# Shaping a nanobody against an Aerococcus cysteine desulfurase

Target, cysteine desulfurase from Aerococcus (possibly one domain): MAYPKTAKLPGGAKVYQLHPDCKKYSLRDYHFAETKSGNFQYDQEVKPDFASARSVRLKITVDKELTGLKMNVTNQKGLKTVNVFKSDGMADFVEALDFILADMEKYQIIQVVSD

Starting nanobody, numbered sequentially: ELQLVESGGGLVQAGGSLTVSCAASGDTSSIDAMGWSRQAPGKERELVAEILGPYVIFYADTVKGRFTISRDNAKNTLYLQMNSLKPEDTAMYYCAAKRLGPGPRVPRHWGQGTQVTVSG

Here is the predicted structure of the unmutated complex.
């Protein structure tokens, strides 16, 4: 009962699961950090482009048994959940997050499952 | 065929600055990310910094605040500006590109490297 099998970005429509071929080395190669409890955490600042002062943080945590995941997007300080899909003027963040998550799919970290 | 050619290495005094660059040519259409790794004699290669698209930059803790990675997409050229250099930064610096490939491992294409030597 550690982590749910499926996850979504806050306000997002796409539903994700861990890819069935995801391994611990896949997570490490993708810059997930192993926590003290043996879980894996991805926590990176995301900009719509590198010139921007605006950013959000993408956070993904995977349990140590690789059975489930949690996903969140927060403000720059990591304190508040942000719904990039509801806010006017955040479409550039939606594009950035979609790119990053699609890249994770390519390397078999996560997969999209049907709604 | 993808080719990565590093340049700009050399000898620099501790506390100094140096910029290395990596020109990518050939089949660049499959590159999702580019970065720098380094290897000192007798040590394992370690990731220094990496860019994913225009959206995410990763830095190793040992270089945060001193090194800056950047990319000129028009020239397919990756840069690493190294400030406040220390003798511990002495290493062969390799450019790497992550390519699409089957399976969960992230395949990398490596350049030949450029030597950075920091004298203290």
């Amino acid at each position: 009962m550690a982590y749910p099998k499926t996850a979504k970005l806050p306000g997002g429509a796409k539903v994700y699961q861990l890819h069935p071929d995801c391994k611990k080395y896949s997570l490490r190669d993708y810059h997930f950090a192993e926590t003290k409890s043996g879980n894996f955490q991805y926590d990176q600042e995301v900009k719509p482009d590198f010139a921007s002062a605006r950013s959000v943080r993408l956070k993904i945590t995977v349990d140590k048994e690789l059975t489930g995941l949690k996903m969140n997007v927060t403000n720059q300080k990591g304190l508040k959940t942000v719904n990039v899909f509801k806010s006017d003027g955040m479409a550039d963040f939606v594009e950035a997050l979609d790119f990053i998550l699609a890249d994770m799919e390519k390397y078999q970290i996560i997969q999209v499952v049907s709604d | 065929e993808l080719q990565l050619v590093e340049s700009g290495g050399g000898l620099v005094q501790a506390g100094g600055s140096l910029t290395v660059s990596c020109a990518a040519s050939g089949d660049t259409s499959s590159i999702d990310a580019m970065g720098w790794s380094r290897q000192a004699p007798g040590k394992e290669r370690e990731l220094v910094a990496e860019i994913l698209g225009p959206y995410v930059i990763f830095y190793a803790d040992t270089v945060k605040g001193r090194f800056t990675i950047s990319r000129d997409n028009a020239k397919n050229t990756l840069y690493l500006q190294m400030n406040s250099l220390k003798p511990e930064d002495t290493a062969m610096y390799y450019c790497a590109a992550k390519r699409l490939g089957p399976g969960p491992r992230v395949p990398r294409h490596w350049g030949q490297g450029t030597q950075v030597t920091v004298s203290g």

All structures and binding effects were computed rather than measured.

## 1. P54I/Y55F/G103P

Of the starting design and the P54I/Y55F/G103P variant, the better predicted binder was by far the start, which remained the baseline. Binder Tyr55 had lain against target Pro48, Ala96 and Phe99, sharing a backbone hydrogen bond with Lys47. The variant could not be placed reliably, leaving the cause unclear.

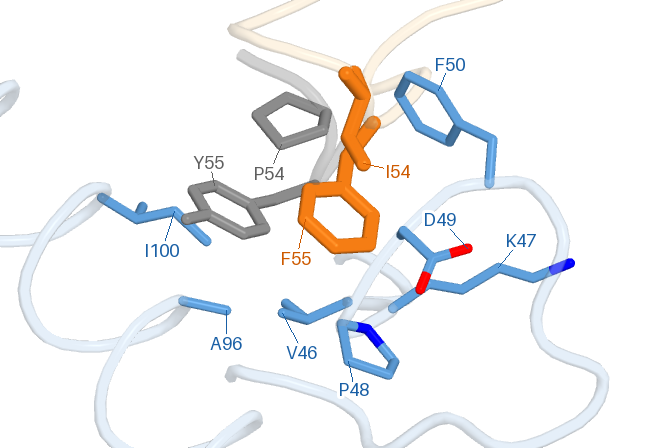
Y55F and P54I overlaid on the earlier pose near target Lys47, Pro48 and Phe50, with old side chains gray, new ones orange and target residues blue. The close-ups each come from a single predicted structure, whose polar contacts are dashed; the description keeps to bonds found in a majority of the models.

## 2. E50I/F58L/G101Q

There was reason to expect much weaker binding from E50I/F58L/G101Q. Binder Glu50 had hydrogen-bonded to target His31, which also met binder Phe58. No dependable pose emerged, but isoleucine's side chain cannot make that bond.

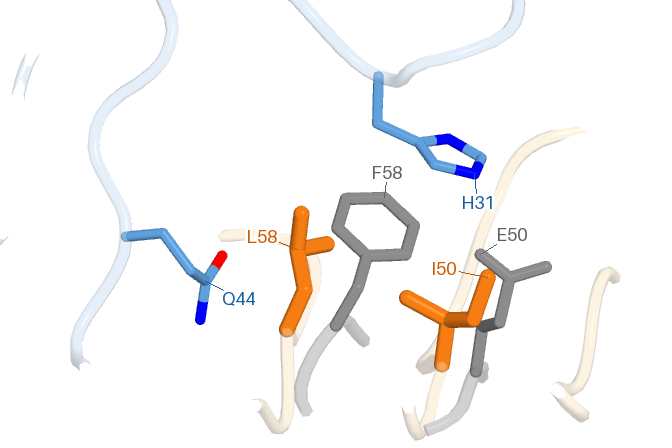
F58L and E50I near target His31 and Gln44.

## 3. V56L/P102S/P104G

Given V56L/P102S/P104G, the nanobody was predicted to bind far better, and this became the baseline. The longer Leu56 kept target Ile100 and exchanged Gln44 for Tyr30. Binder Ser102 made no lasting contact, and Gly104 gave up proline's contact with target Tyr25. Binder Asp32 and Leu100 both gained packing against target Tyr107, perhaps because removing two prolines let CDR3 resettle.

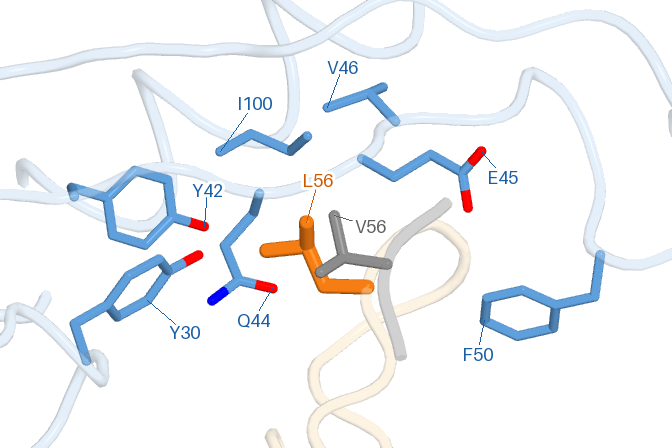
V56L among target Tyr30, Gln44 and Ile100.

## 4. L52Q/Y55M

Between L52Q/Y55M and the baseline, the prediction strongly favored the baseline. Binder Leu52 had touched target Tyr30, while Tyr55 covered target Pro48, Ala96, Phe99 and Ile100. Adding an amide and removing a ring plausibly suited these hydrophobic surfaces poorly, although the variant's placement was uncertain.

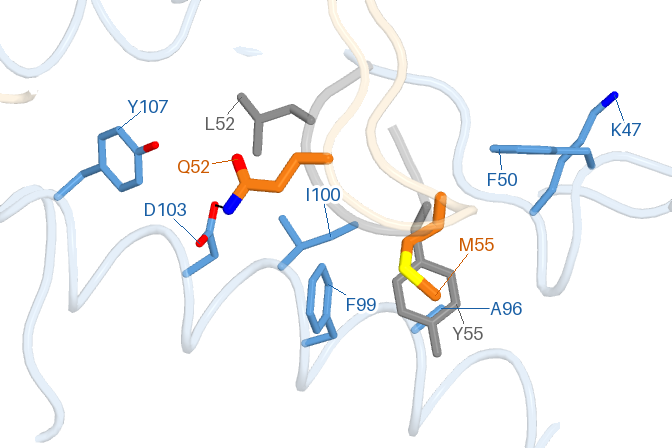
Y55M and L52Q near target Ala96, Phe99 and Ile100.

## 5. L52M/L56T/L100V

Stronger binding was expected from L52M/L56T/L100V, which became the baseline. The flexible Met52 reached target His31 as well as Tyr30. The smaller Thr56 lay against target Val46 and Ile100, and Val100 retained target Lys106 and Tyr107. Binder Tyr55 left target Ile100 but regained its backbone bond to Lys47. CDR2 may have fitted better, though no replacement was tested alone.

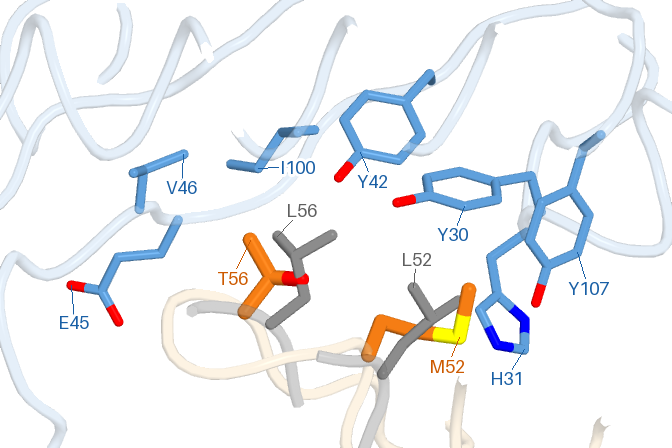
L56T and L52M among target Tyr30, His31, Val46 and Ile100.

## 6. I57L/F58L/V106I

With I57L/F58L/V106I, the nanobody was predicted to bind far worse. All three positions kept their partners, and Leu58 added target Gln44. However, binder Met52 lost target His31, Thr56 lost target Val46, and Tyr55 lost its backbone bond. Even conservative replacements apparently disturbed their neighbors.

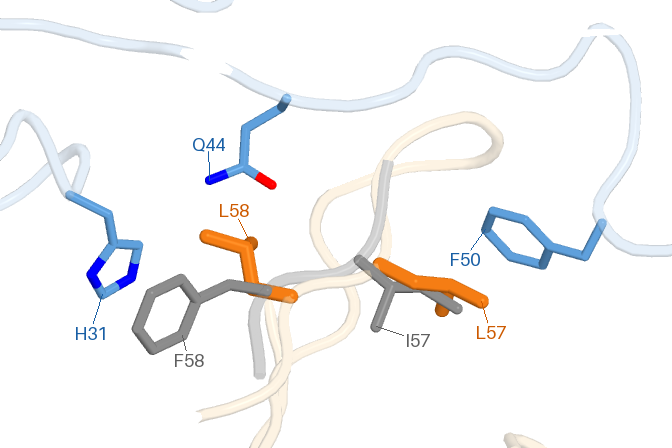
F58L and I57L beside target His31, Gln44 and Phe50.

## 7. Y55F/I57T/K98N

Against Y55F/I57T/K98N, the baseline was much the better predicted binder. Phe55 still packed but lacked the backbone bond to target Lys47, and Thr57 offered target Phe50 a more polar surface. Binder Lys98 had bonded to the backbone of target Asp29 and leaned on Tyr107, whereas the shorter Asn98 only grazed that tyrosine.

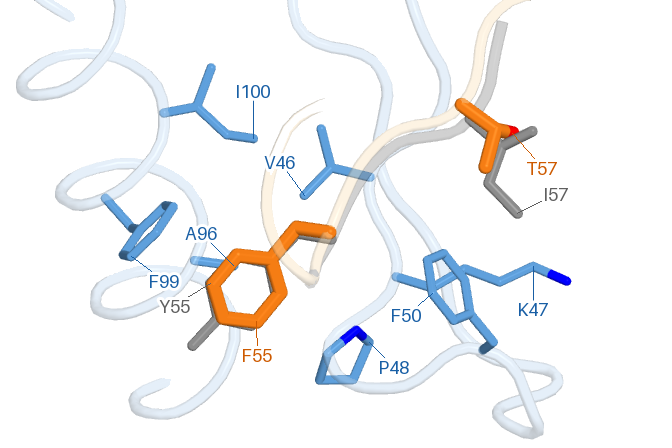
Y55F and I57T near target Lys47, Phe50 and Phe99.

## 8. I57F/F58L/R108N

I57F/F58L/R108N was expected to weaken binding greatly. Phe57 still met target Phe50, Leu58 met target His31 and Gln44, and Asn108 made no stable contact. As in variant 6, which shared F58L, binder Thr56 lost target Val46, suggesting a shift in CDR2.

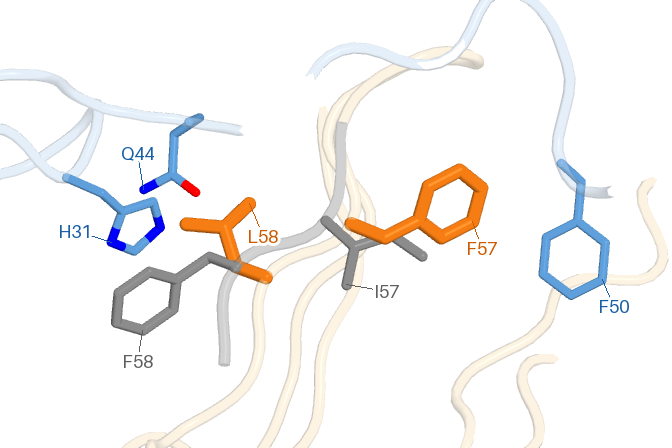
F58L and I57F beside target His31, Gln44 and Phe50.

## 9. D32R/P54Y

Given D32R/P54Y, the nanobody was predicted to bind much more weakly. Binder Asp32 had hydrogen-bonded to target Tyr107 while sitting near the like-charged Asp103. Arg32 formed a salt bridge with that aspartate, but lost the hydrogen bond and approached target Lys106, probably trading one repulsion for another. Tyr54 kept target Phe99.

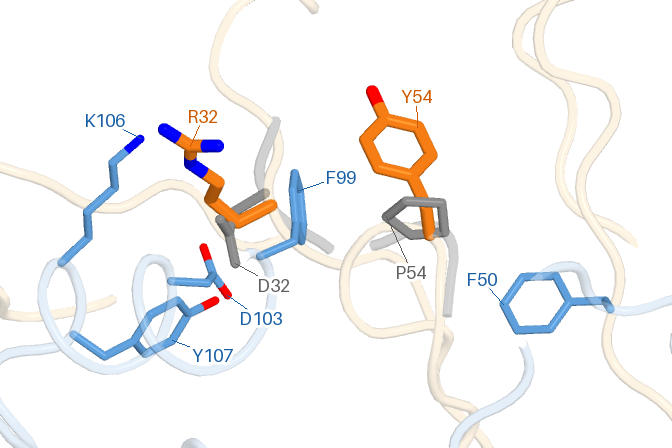
D32R and P54Y near target Phe99, Asp103 and Lys106.

## 10. P54I/T56F/V100Q

Of P54I/T56F/V100Q and the baseline, the baseline was far ahead in predicted binding. The old residues had touched target Phe99, Val46, Ile100, Lys106 and Tyr107. Without a trustworthy new pose, crowding by the bulky Phe56 remained only a possibility.

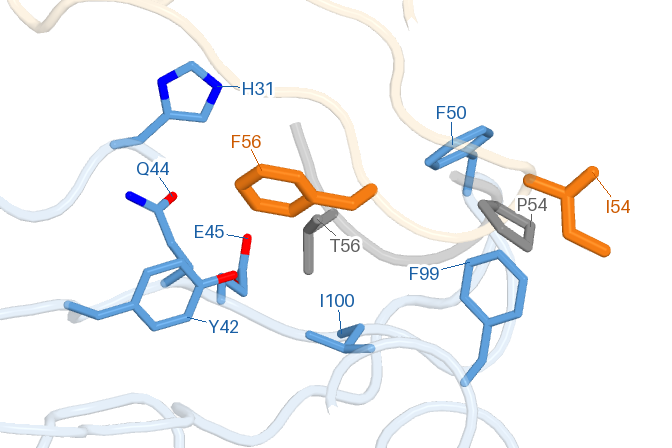
T56F and P54I near target Gln44, Phe99 and Ile100.

## 11. P54R/Y55L/F58H

There was reason to expect a large loss of binding from P54R/Y55L/F58H. Arg54 and His58 kept their partners, but Leu55 lost target Pro48 and the bond to Lys47. Binder Thr56 moved from target Val46 and Ile100 to Gln44, and binder Ile51 left target Phe50. New contacts elsewhere apparently did not compensate.

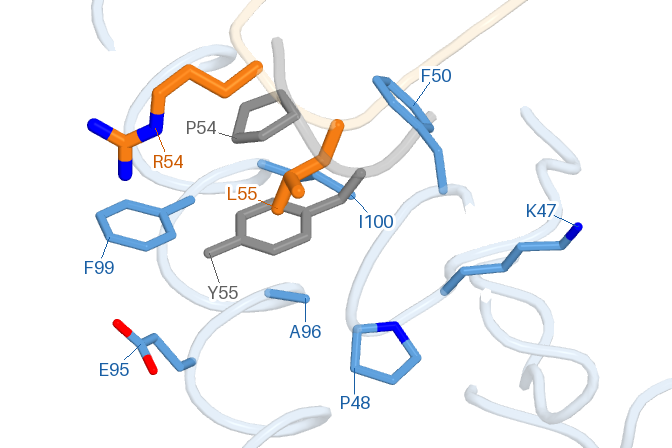
Y55L and P54R near target Lys47, Pro48 and Phe99.

## 12. A33G/M52L/T56L

With A33G/M52L/T56L, the nanobody was predicted to bind about equally well, and the baseline stayed. Gly33 made no steady contact, both leucines resumed their earlier contacts, and binder Tyr55 lost its backbone bond. That bond therefore seemed dispensable here, and L100V may have contributed to variant 5's gain, unless Gly33 offset a loss.

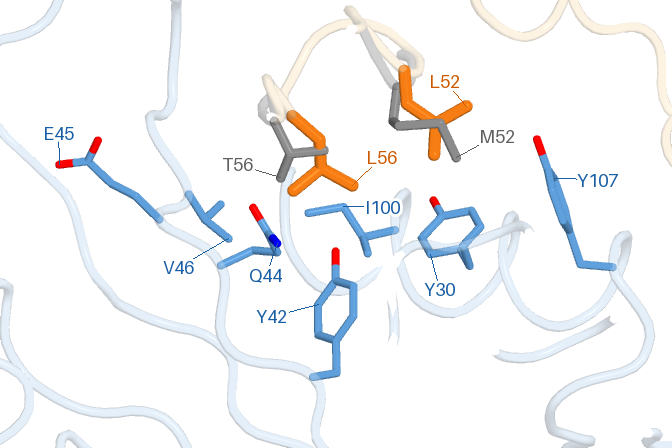
T56L and M52L among target Tyr30, Val46 and Ile100.

## 13. Y55W/G103S

Between Y55W/G103S and the baseline, the better predicted binder was the baseline, by a wide margin. Trp55 preserved tyrosine's contacts, and Ser103, like glycine, only brushed target Gln108. Binder Pro54 lost target Phe99, perhaps displaced by the larger ring, but the contacts hardly explained such a drop.

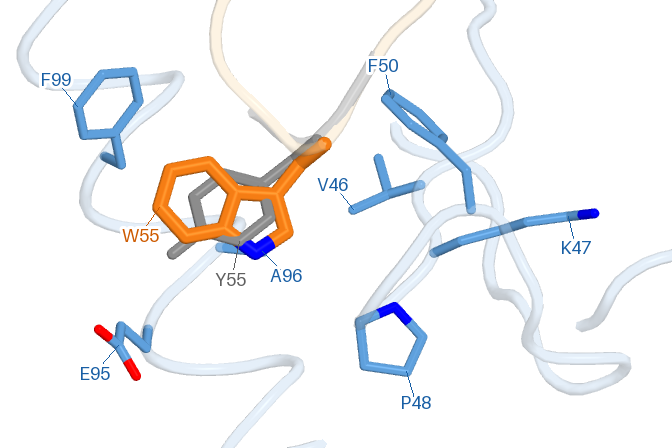
Y55W beside target Pro48, Ala96 and Phe99.

## 14. A33M/F58S/V100I

Much weaker binding was expected from A33M/F58S/V100I. The small Ser58 lost phenylalanine's packing against target His31, which Met33 scarcely reached. Binder Ile100 and Val106 both left target Tyr107. Reduced packing on these two rings probably outweighed a new salt bridge between binder Lys98 and target Asp29.

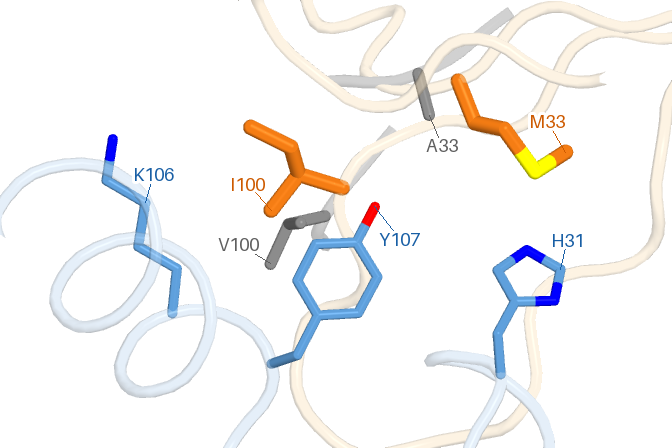
V100I and A33M near target His31, Lys106 and Tyr107.

## 15. R99T/G101L

Given R99T/G101L, the nanobody was predicted to bind better, and this became the baseline. Neither position held a steady target contact before or after. Binder Arg108, however, gained a salt bridge to target Asp29, and Tyr55 regained target Ile100, suggesting an indirect effect through the shape of CDR3.

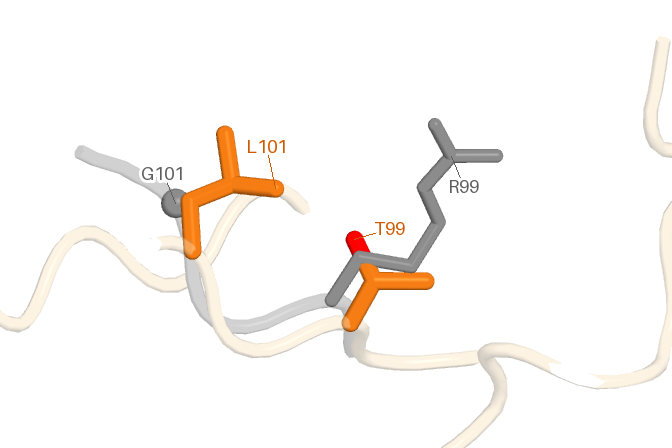
G101L and R99T, with no target residue near enough to draw.

## 16. D32A/T56L/V100F

Compared with D32A/T56L/V100F, the baseline was the better predicted binder. Ala32 removed the like charge near target Asp103, but also the hydrogen bond to Tyr107. Leu56 exchanged target Val46 for Tyr30, and Phe100 kept valine's partners. The loss of binder Arg108's salt bridge and Tyr55's backbone bond may also have mattered.

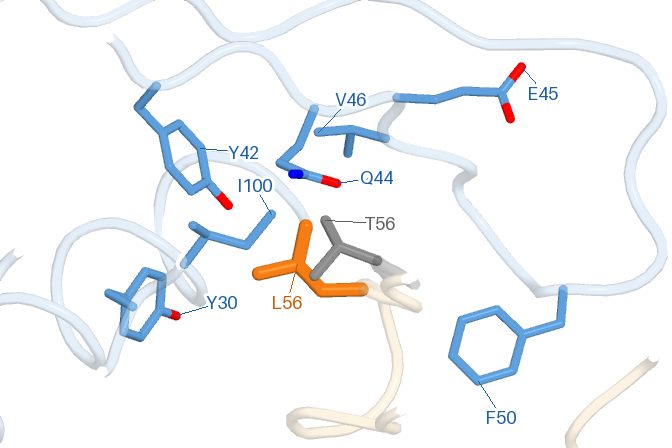
T56L among target Tyr30, Val46 and Ile100.

## 17. D32S/T56V/K98R

D32S/T56V/K98R was expected to make binding far weaker. Ser32 left target Tyr107 to bond with Asp103. Arg98 formed a salt bridge with that same aspartate, abandoning the backbone of target Asp29, and Val56 exchanged target Val46 for Gln44. As in variant 9, engaging target Asp103 seemed not to repay the contacts lost.

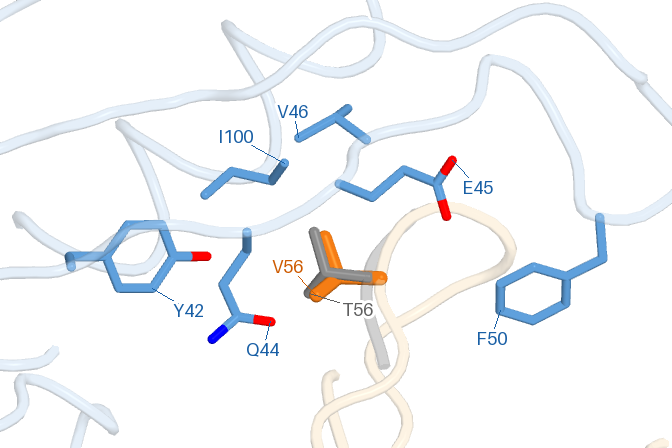
T56V among target Gln44, Val46 and Ile100.

## The resulting design and the target's preferences

Variant 15 was the best overall and was predicted to bind far better than the start, with a confidently modelled interface. It carried L52M/V56T/R99T/L100V/G101L/P102S/P104G.

Final sequence: ELQLVESGGGLVQAGGSLTVSCAASGDTSSIDAMGWSRQAPGKERELVAEIMGPYTIFYADTVKGRFTISRDNAKNTLYLQMNSLKPEDTAMYYCAAKTVLSGGRVPRHWGQGTQVTVSG

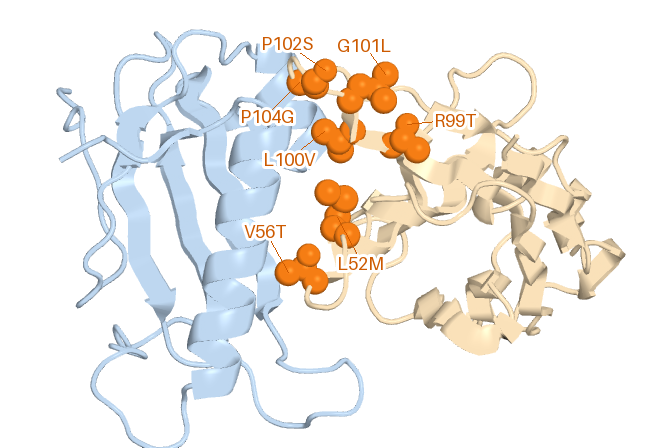
The final complex, with the target pale blue, the binder pale orange and side chains differing from the start as orange spheres.

The predictions favored a largely hydrophobic CDR2. Binder Tyr55 covered target Pro48, Ala96, Phe99 and Ile100, with binder Pro54 also on Phe99 and binder Ile51 and Ile57 on target Phe50. Target His31 took a hydrogen bond from binder Glu50 and aromatic packing from Phe58. Binder positions 52 and 56 accepted either methionine with threonine or two leucines.

Elsewhere, they favored surrounding target Tyr107 with the binder's hydrogen-bonding Asp32 and compact Val100 and Val106, and meeting target Asp29 with the long, basic Lys98 and Arg108. Every predicted gain included replacements within binder positions 99 to 104, often at residues with little direct contact.

They disfavored replacing binder Pro54, Tyr55, Ile57 or Phe58, even with similar side chains, and redirecting Asp32 or Lys98 toward target Asp103. Because replacements always came in groups, these preferences rested on recurring patterns rather than isolated effects.